# Interface substitutions in a minibinder against YoaF

The target is the uncharacterized protein YoaF from Escherichia coli O6:H1.

Target sequence: MKIISFVLPCLLVLAGCSTPSQPEAPKPPQIGMANPASVYCQQKGGTLIPVQTAQGVSNNCKLPGGETIDEWALWRRDHPAGEK

Starting minibinder: SEPMRLIAAMIRIARRIIRIAEERGENTDKYTALIYLIRHGKFEYARAYIRQLIREARRMGDEEILKLLEEAHKDIEELLEIMANQ

In silico complex, binder last:
Amino acid sequence: MKIISFVLPCLLVLAGCSTPSQPEAPKPPQIGMANPASVYCQQKGGTLIPVQTAQGVSNNCKLPGGETIDEWALWRRDHPAGEK
Amino acid sequence: SEPMRLIAAMIRIARRIIRIAEERGENTDKYTALIYLIRHGKFEYARAYIRQLIREARRMGDEEILKLLEEAHKDIEELLEIMANQ
Repeated sequence: MKIISFVLPCLLVLAGCSTPSQPEAPKPPQIGMANPASVYCQQKGGTLIPVQTAQGVSNNCKLPGGETIDEWALWRRDHPAGEK
Repeated sequence: SEPMRLIAAMIRIARRIIRIAEERGENTDKYTALIYLIRHGKFEYARAYIRQLIREARRMGDEEILKLLEEAHKDIEELLEIMANQ
């Protein structure tokens, strides 16, 4: 339903050259969410809530029952380390 | 098999990365999750995730981890090529 603001009349009075560009901030990459903890949160019906950390953006997971937990803590809780 | 050898090789690489991270006192969750994806046959996902980890290692200038991730990337690509011929 978002049609159209572009049809809105852009013949505003500008002196000089107007360049109608559609500069839009580059879309943030749709990170295909290769991060397994983030994908797991969504698979459990949770909502990812961005959190700023020293290493960049990370996420908390808000689960349908109301619990909010760091996405990697949730991952560890539900994926026991079978590595060893 | 060849697929089993590649799977074992990637798991050994991920374990080596985990030991390096542990010796540095760094969080290992993201590398443990890589082992999980490989063990559960999520190979296309594992390839995408390895590429993400490579980008992160480059951004951080971590040449030691980067070299190991590049080896794992070669293995997952070879594995997926073999599977595509089935």

All structures and outcomes described here are computed predictions, and none has been measured experimentally.

## Binder helix 3 and the target's Ala34 region

Round 1 applies Tyr45→Asn/Tyr49→His to the starting design, the initial baseline. Binder Tyr45 hydrogen-bonds to the target's Ala34 backbone and touches its Val39, while Tyr49 lies against target Ala34, Asn35 and Pro36. The pair is predicted to be harmless but brings no gain and is not kept. Asn45 finds no lasting partner, whereas His49 bonds to the Ala34 backbone, perhaps compensating for the lost bond.

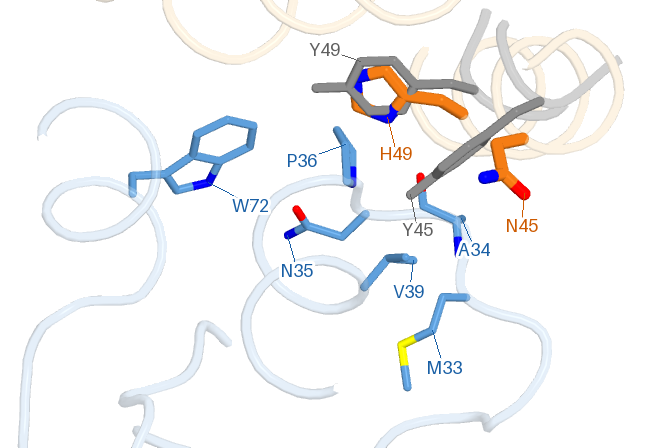
Tyr45→Asn/Tyr49→His near target Ala34, Pro36 and Val39, with old side chains gray, new ones orange and target residues blue. In every panel, a dashed line is a polar contact in that particular model; the text follows the consensus of the predictions, so the two can differ.

Round 2 tests Arg15→Asn/Tyr45→Leu, replacing a helix 1 arginine that grazes target Glu83 and the tyrosine bonded to target Ala34. The modelled interface deteriorates, and the baseline stands. The binder cannot be placed reliably, though leucine's inability to form a side-chain hydrogen bond may contribute.

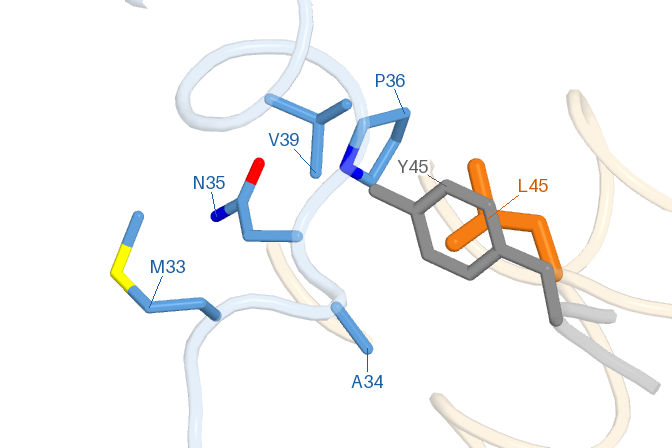
Tyr45→Leu beside target Ala34 and Val39.

## Binder helix 2 and the target's Trp72–Arg76 helix

In round 3, Asp29→Tyr/Tyr45→Val removes the same tyrosine along with an aspartate that rests on target Trp72 and forms a salt bridge with target Arg76. The result is a predicted loss, and the pair is dropped. The new contacts are uncertain, but tyrosine lacks the charge for the bridge, and valine offers no side-chain hydrogen bond.

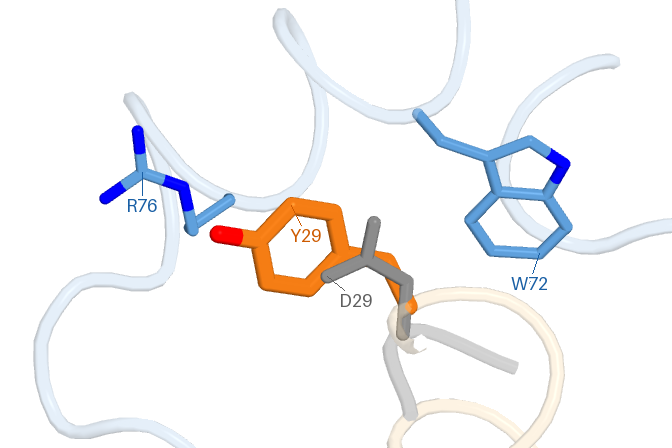
Asp29→Tyr beside target Trp72 and Arg76.

Round 4 introduces Lys30→Gln/Tyr36→Trp, where the lysine touches target Trp72 and the tyrosine meets target Trp75 and His79. The modelled interface improves, and this design becomes the baseline. Both new residues keep their predecessors' partners. The larger indole may cover the target's aromatic rings better, or removing a positive charge near target Arg76 may help.

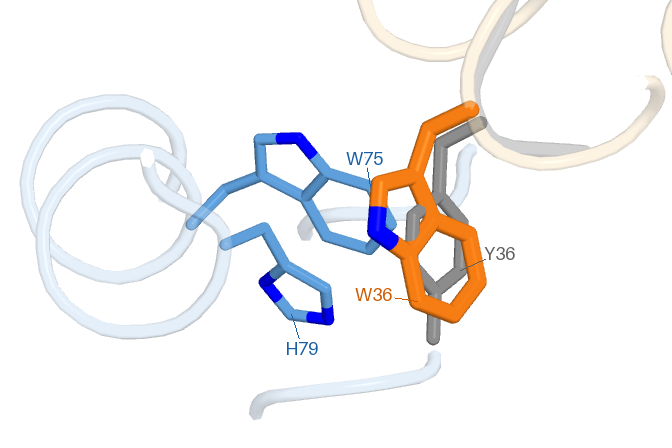
Tyr36→Trp against target Trp75 and His79.

Round 5 combines Asp29→Tyr/Ile35→Thr. The aspartate still pairs with target Arg76, while the isoleucine has no consistent target contact. The modelled interaction gets much weaker, so neither is kept. No dependable binding arrangement emerges, and loss of the salt bridge is a plausible cause.

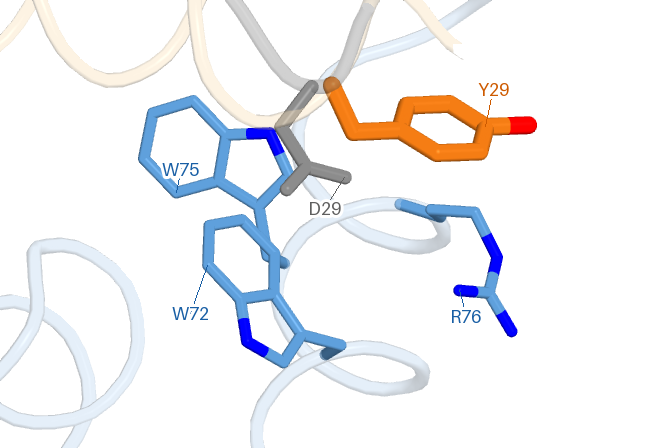
Asp29→Tyr near target Trp72, Trp75 and Arg76.

Round 6 makes Thr32→Gly/Trp36→Tyr, changing a threonine with no stable partner and the tryptophan on target Trp75 and His79. The variant is expected to be a weaker binder and is set aside. Tyr36 keeps those partners and adds target Glu83, and Gly32 only brushes the target, but binder Arg15 and Arg39 lose their bonds to the target's Lys84 backbone. The smaller ring or glycine's tendency to loosen a helix could be responsible.

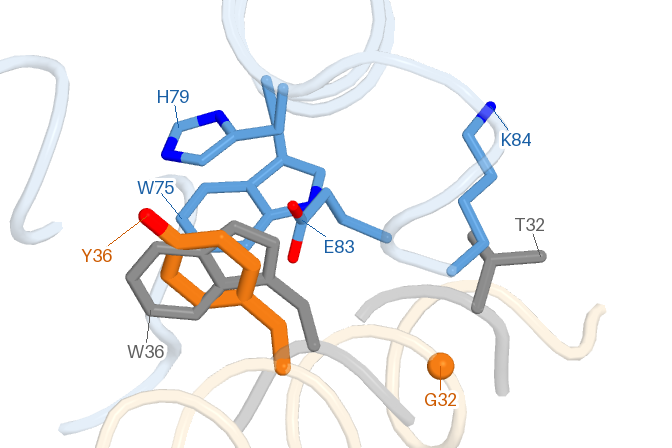
Thr32→Gly/Trp36→Tyr with target Trp75, His79, Glu83 and Lys84.

## Around target Pro36 and Trp72

Round 7 tries Thr32→Ser/Tyr49→His. The threonine has no regular contact, and the tyrosine covers target Ala34, Asn35 and Pro36. A slight predicted gain makes this the baseline. Ser32 remains unengaged, His49 bonds to the Ala34 backbone and touches Pro36, and binder Leu37 also reaches Pro36. Binder Tyr45 loses its hold on Ala34, a trade that may explain why the gain is small.

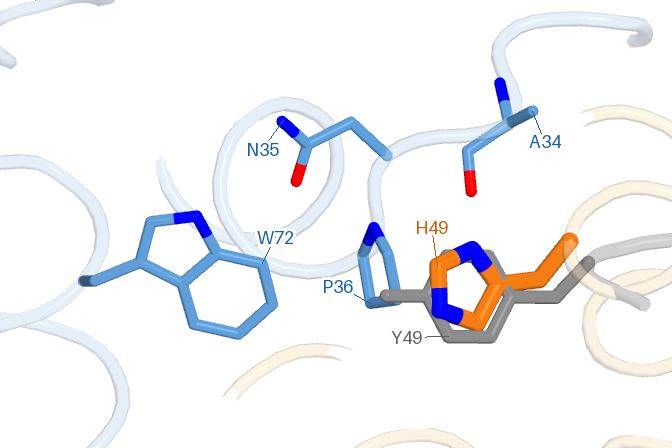
Tyr49→His beside target Ala34, Asn35 and Pro36.

In round 8, Gln30→Ile/His49→Ile replaces the glutamine on target Trp72 and the histidine bonded to target Ala34. The modelled interaction is about as strong as before, and the baseline stays. Both isoleucines touch target Pro36, and Ile30 retains Trp72. The binder shifts and its Tyr45 regains the Ala34 bond, possibly offsetting the loss of the histidine's bond and of the salt bridge from binder Arg39 to target Glu83.

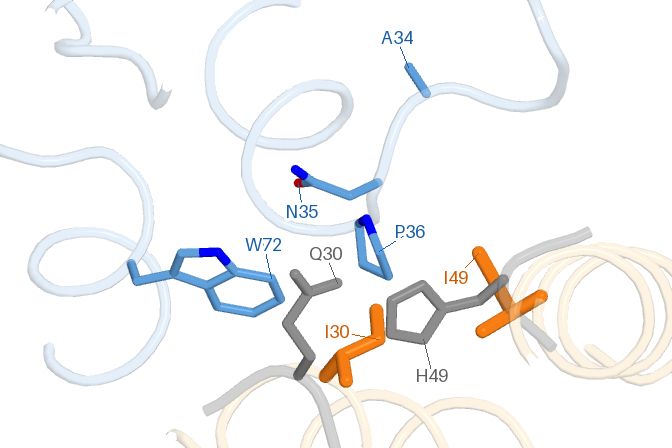
Gln30→Ile/His49→Ile around target Ala34, Pro36 and Trp72.

Round 9 tests Asp29→Trp/Leu37→Phe, where the aspartate contacts target Trp72 and Arg76 and the leucine sits on target Pro36. The pair is predicted to be very harmful and is discarded. The binder's position becomes uncertain, so lost charge pairing and crowding by the larger rings are only possible explanations.

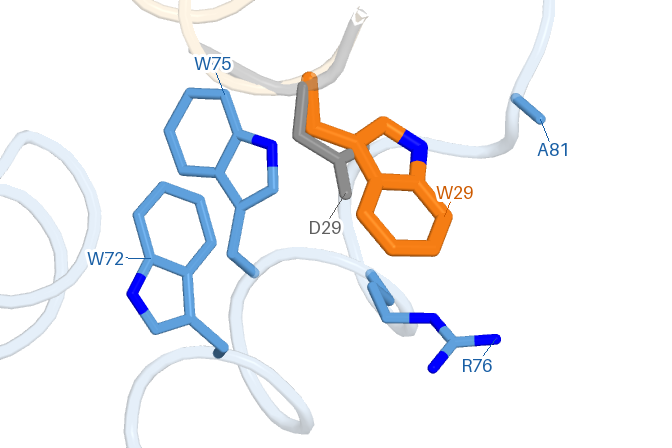
Asp29→Trp near target Trp72, Trp75 and Arg76, with the old binder laid onto the new pose.

## Binder position 45 and the target's Ile31–Ala34 loop

Round 10 brings Ala33→Gly/His40→Asn/Tyr45→Asn. The alanine nestles against target Pro36, Trp72 and Trp75, the histidine has no lasting contact, and the tyrosine now touches target Pro29 and Val39. The design is expected to be a stronger binder and becomes the baseline. Asn45 bonds to the target backbone at Ile31 and Met33, Gly33 makes only faint contact, and Asn40 stays free. The binder shifts, and its Trp36 exchanges target His79 for Val39 and Tyr40. Because Asn45 found no partner in round 1, its bonds may depend on this shift, for which glycine perhaps makes room.

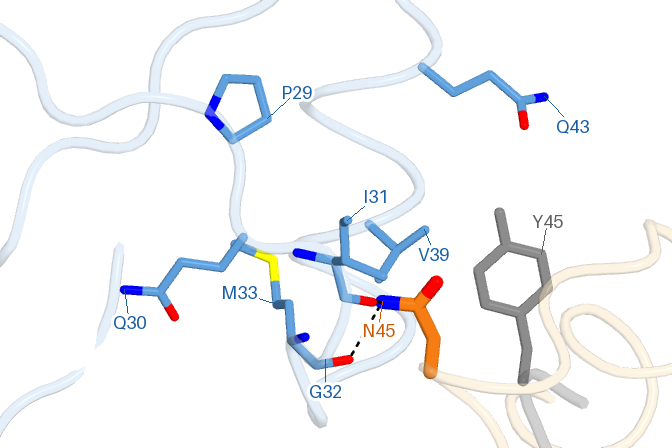
Tyr45→Asn beside target Ile31, Met33 and Val39.

Round 11 applies Ser32→Glu/Asn45→Val to residues that now bond to the target backbone, the serine at Glu83 and the asparagine at Ile31 and Met33. The modelled interface deteriorates sharply, and the baseline holds. Glu32 keeps the Glu83 bond, but Val45 merely rests against target Gly32, Ala34 and Val39, and binder Trp36 leaves target Trp75. Losing the amide's hydrogen bonds to the loop is a likely contributor.

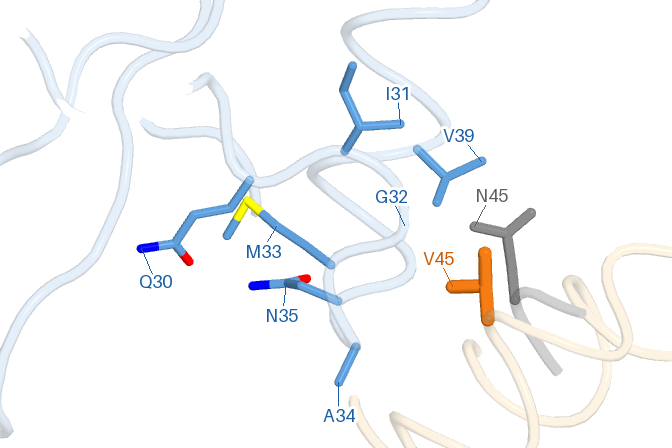
Asn45→Val along target Ile31 to Ala34, with Val39 nearby.

## Target Arg76 and the C-terminal tail

In round 12, Arg15→Gly/Asp29→Ile removes the arginine bonded to the target's Lys84 backbone and the aspartate paired with target Arg76. A large predicted loss follows, and the pair is rejected. The binder docks differently, with Gly15 out of contact and Ile29 on target Trp75 and His79, suggesting that the lost polar contacts help set its orientation.

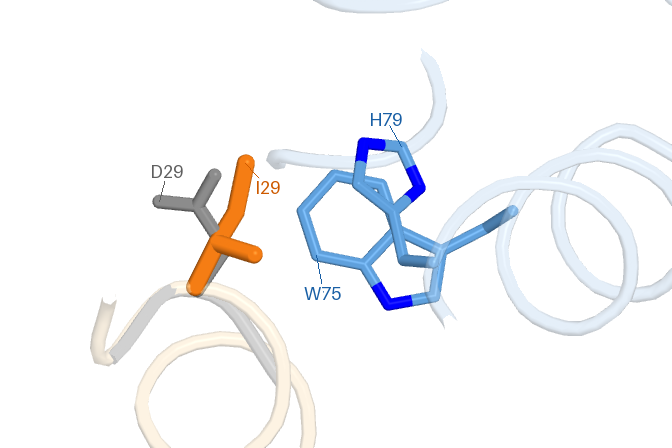
Asp29→Ile near target Trp75 and His79, with the old binder superimposed on the new pose.

Round 13 makes Asp29→Phe/Ile35→Trp, replacing the same aspartate and an isoleucine that now lies against target Glu83 and Lys84. The variant is expected to be a far weaker binder and is not retained. Its placement is too uncertain to assign contacts, but the missing charge or the added bulk could account for the result.

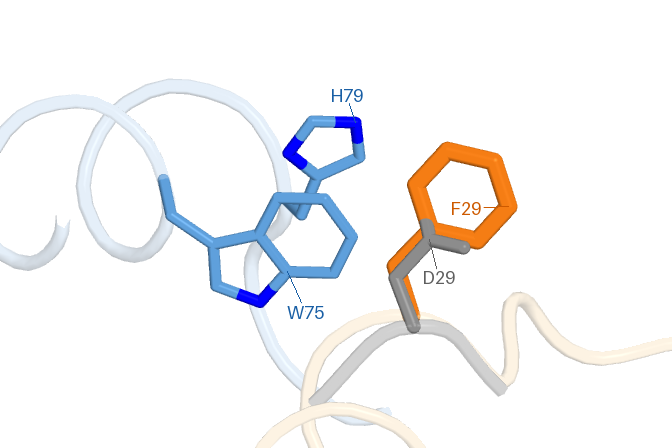
Asp29→Phe near target Trp75 and His79, with the old binder overlaid on the new pose.

## The target's Pro36–Gln43 helix and its surroundings

Round 14 introduces Asn27→Glu/Leu34→Phe/His49→Tyr. The asparagine and leucine only skim target Arg76 and Pro36, respectively, while the histidine bonds to the target's Ala34 backbone. The modelled interaction gets much weaker, leaving the baseline unchanged. Tyr49 covers Ala34 to Pro36 without that bond, Phe34 stays marginal, Glu27 reaches target Pro23 and Pro26, and binder Gln30 leaves target Trp72. Since Ile49 was tolerated in round 8, the lost bond alone may not explain the decline.

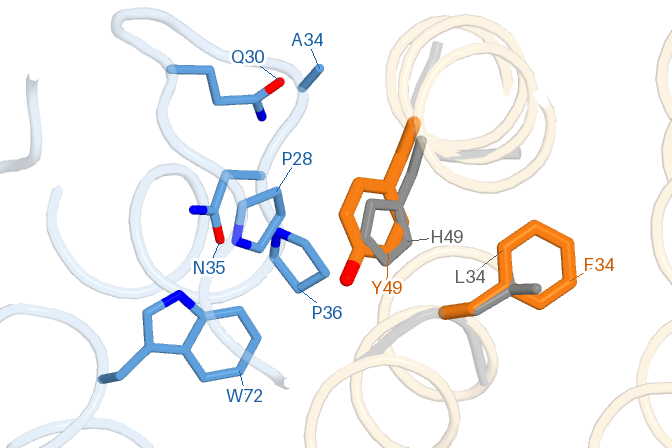
Leu34→Phe/His49→Tyr near target Ala34, Asn35 and Pro36, with the old binder laid onto the new pose.

Round 15 tests Met4→Glu/Ile35→Glu/Trp36→Tyr. The methionine has no stable partner, the isoleucine touches target Glu83 and Lys84, and the tryptophan spans target Val39, Tyr40, Gln43, Trp75 and Glu83. The set is predicted to be strongly harmful and is dropped. Glu4 stays unengaged, and Glu35 forms a salt bridge with Lys84, but binder Arg15 and Ser32 lose their bonds to the target's tail. Tyr36 bonds to Gln43 yet gives up Val39 and Glu83. The new polar contacts apparently do not make up for those losses.

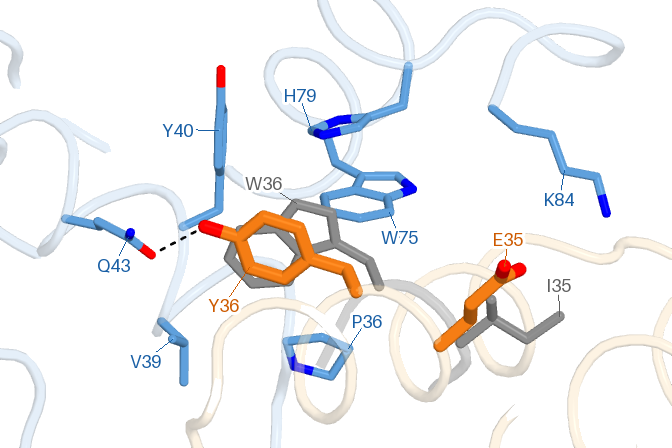
Ile35→Glu/Trp36→Tyr with target Tyr40, Gln43, Trp75 and Lys84.

In round 16, Trp36→Tyr/Glu44→Asn/Asn45→Tyr changes that same tryptophan, a glutamate touching target Ile31, and the asparagine bonded to target Ile31 and Met33. The modelled interface deteriorates greatly, and the substitutions are not kept. Tyr36 again bonds to target Gln43 and loses Val39, Asn44 touches target Pro29, and Tyr45 lies on the loop without bonding to it. Binder His49 also loses target Ala34, so a looser grip on the loop backbone probably contributes.

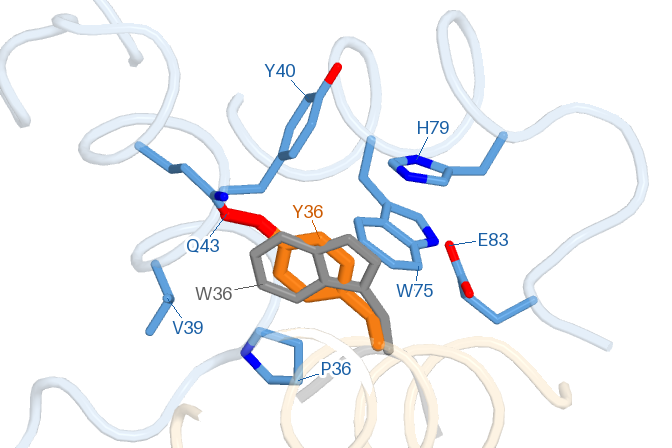
Trp36→Tyr among target Val39, Tyr40, Gln43 and Trp75.

## What the target favors

The best design comes from round 10 and is expected to be a much stronger binder than the starting one. It carries Lys30→Gln/Thr32→Ser/Ala33→Gly/Tyr36→Trp/His40→Asn/Tyr45→Asn/Tyr49→His, and its interface is predicted with confidence.

Final sequence: SEPMRLIAAMIRIARRIIRIAEERGENTDQYSGLIWLIRNGKFENARAHIRQLIREARRMGDEEILKLLEEAHKDIEELLEIMANQ

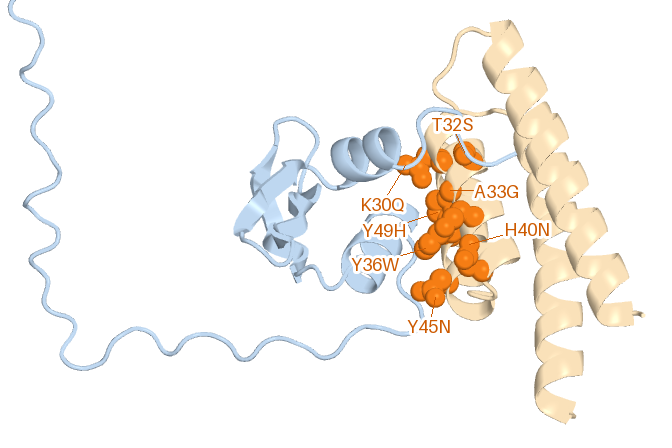
The final complex, with the target pale blue, the binder pale orange and side chains that differ from the start as orange spheres.

Because substitutions always come in groups, each position's role is an inference. On binder helix 2, the predictions favor aspartate at 29 to pair with target Arg76, and tryptophan at 36 to span target Val39, Tyr40 and Trp75. Binder Arg15, Glu22, Ser32, Ile35 and Arg39 hold the target's Glu83–Lys84 tail. On helix 3, they favor compact hydrogen-bonding side chains, Asn45 and His49, facing the backbone of the target's Ile31–Ala34 loop, although isoleucine at 49 is tolerated in one setting.

The predictions argue against aromatic or hydrophobic residues at binder position 29, leucine or valine at 45, and a return to tyrosine at 36, 45 or 49.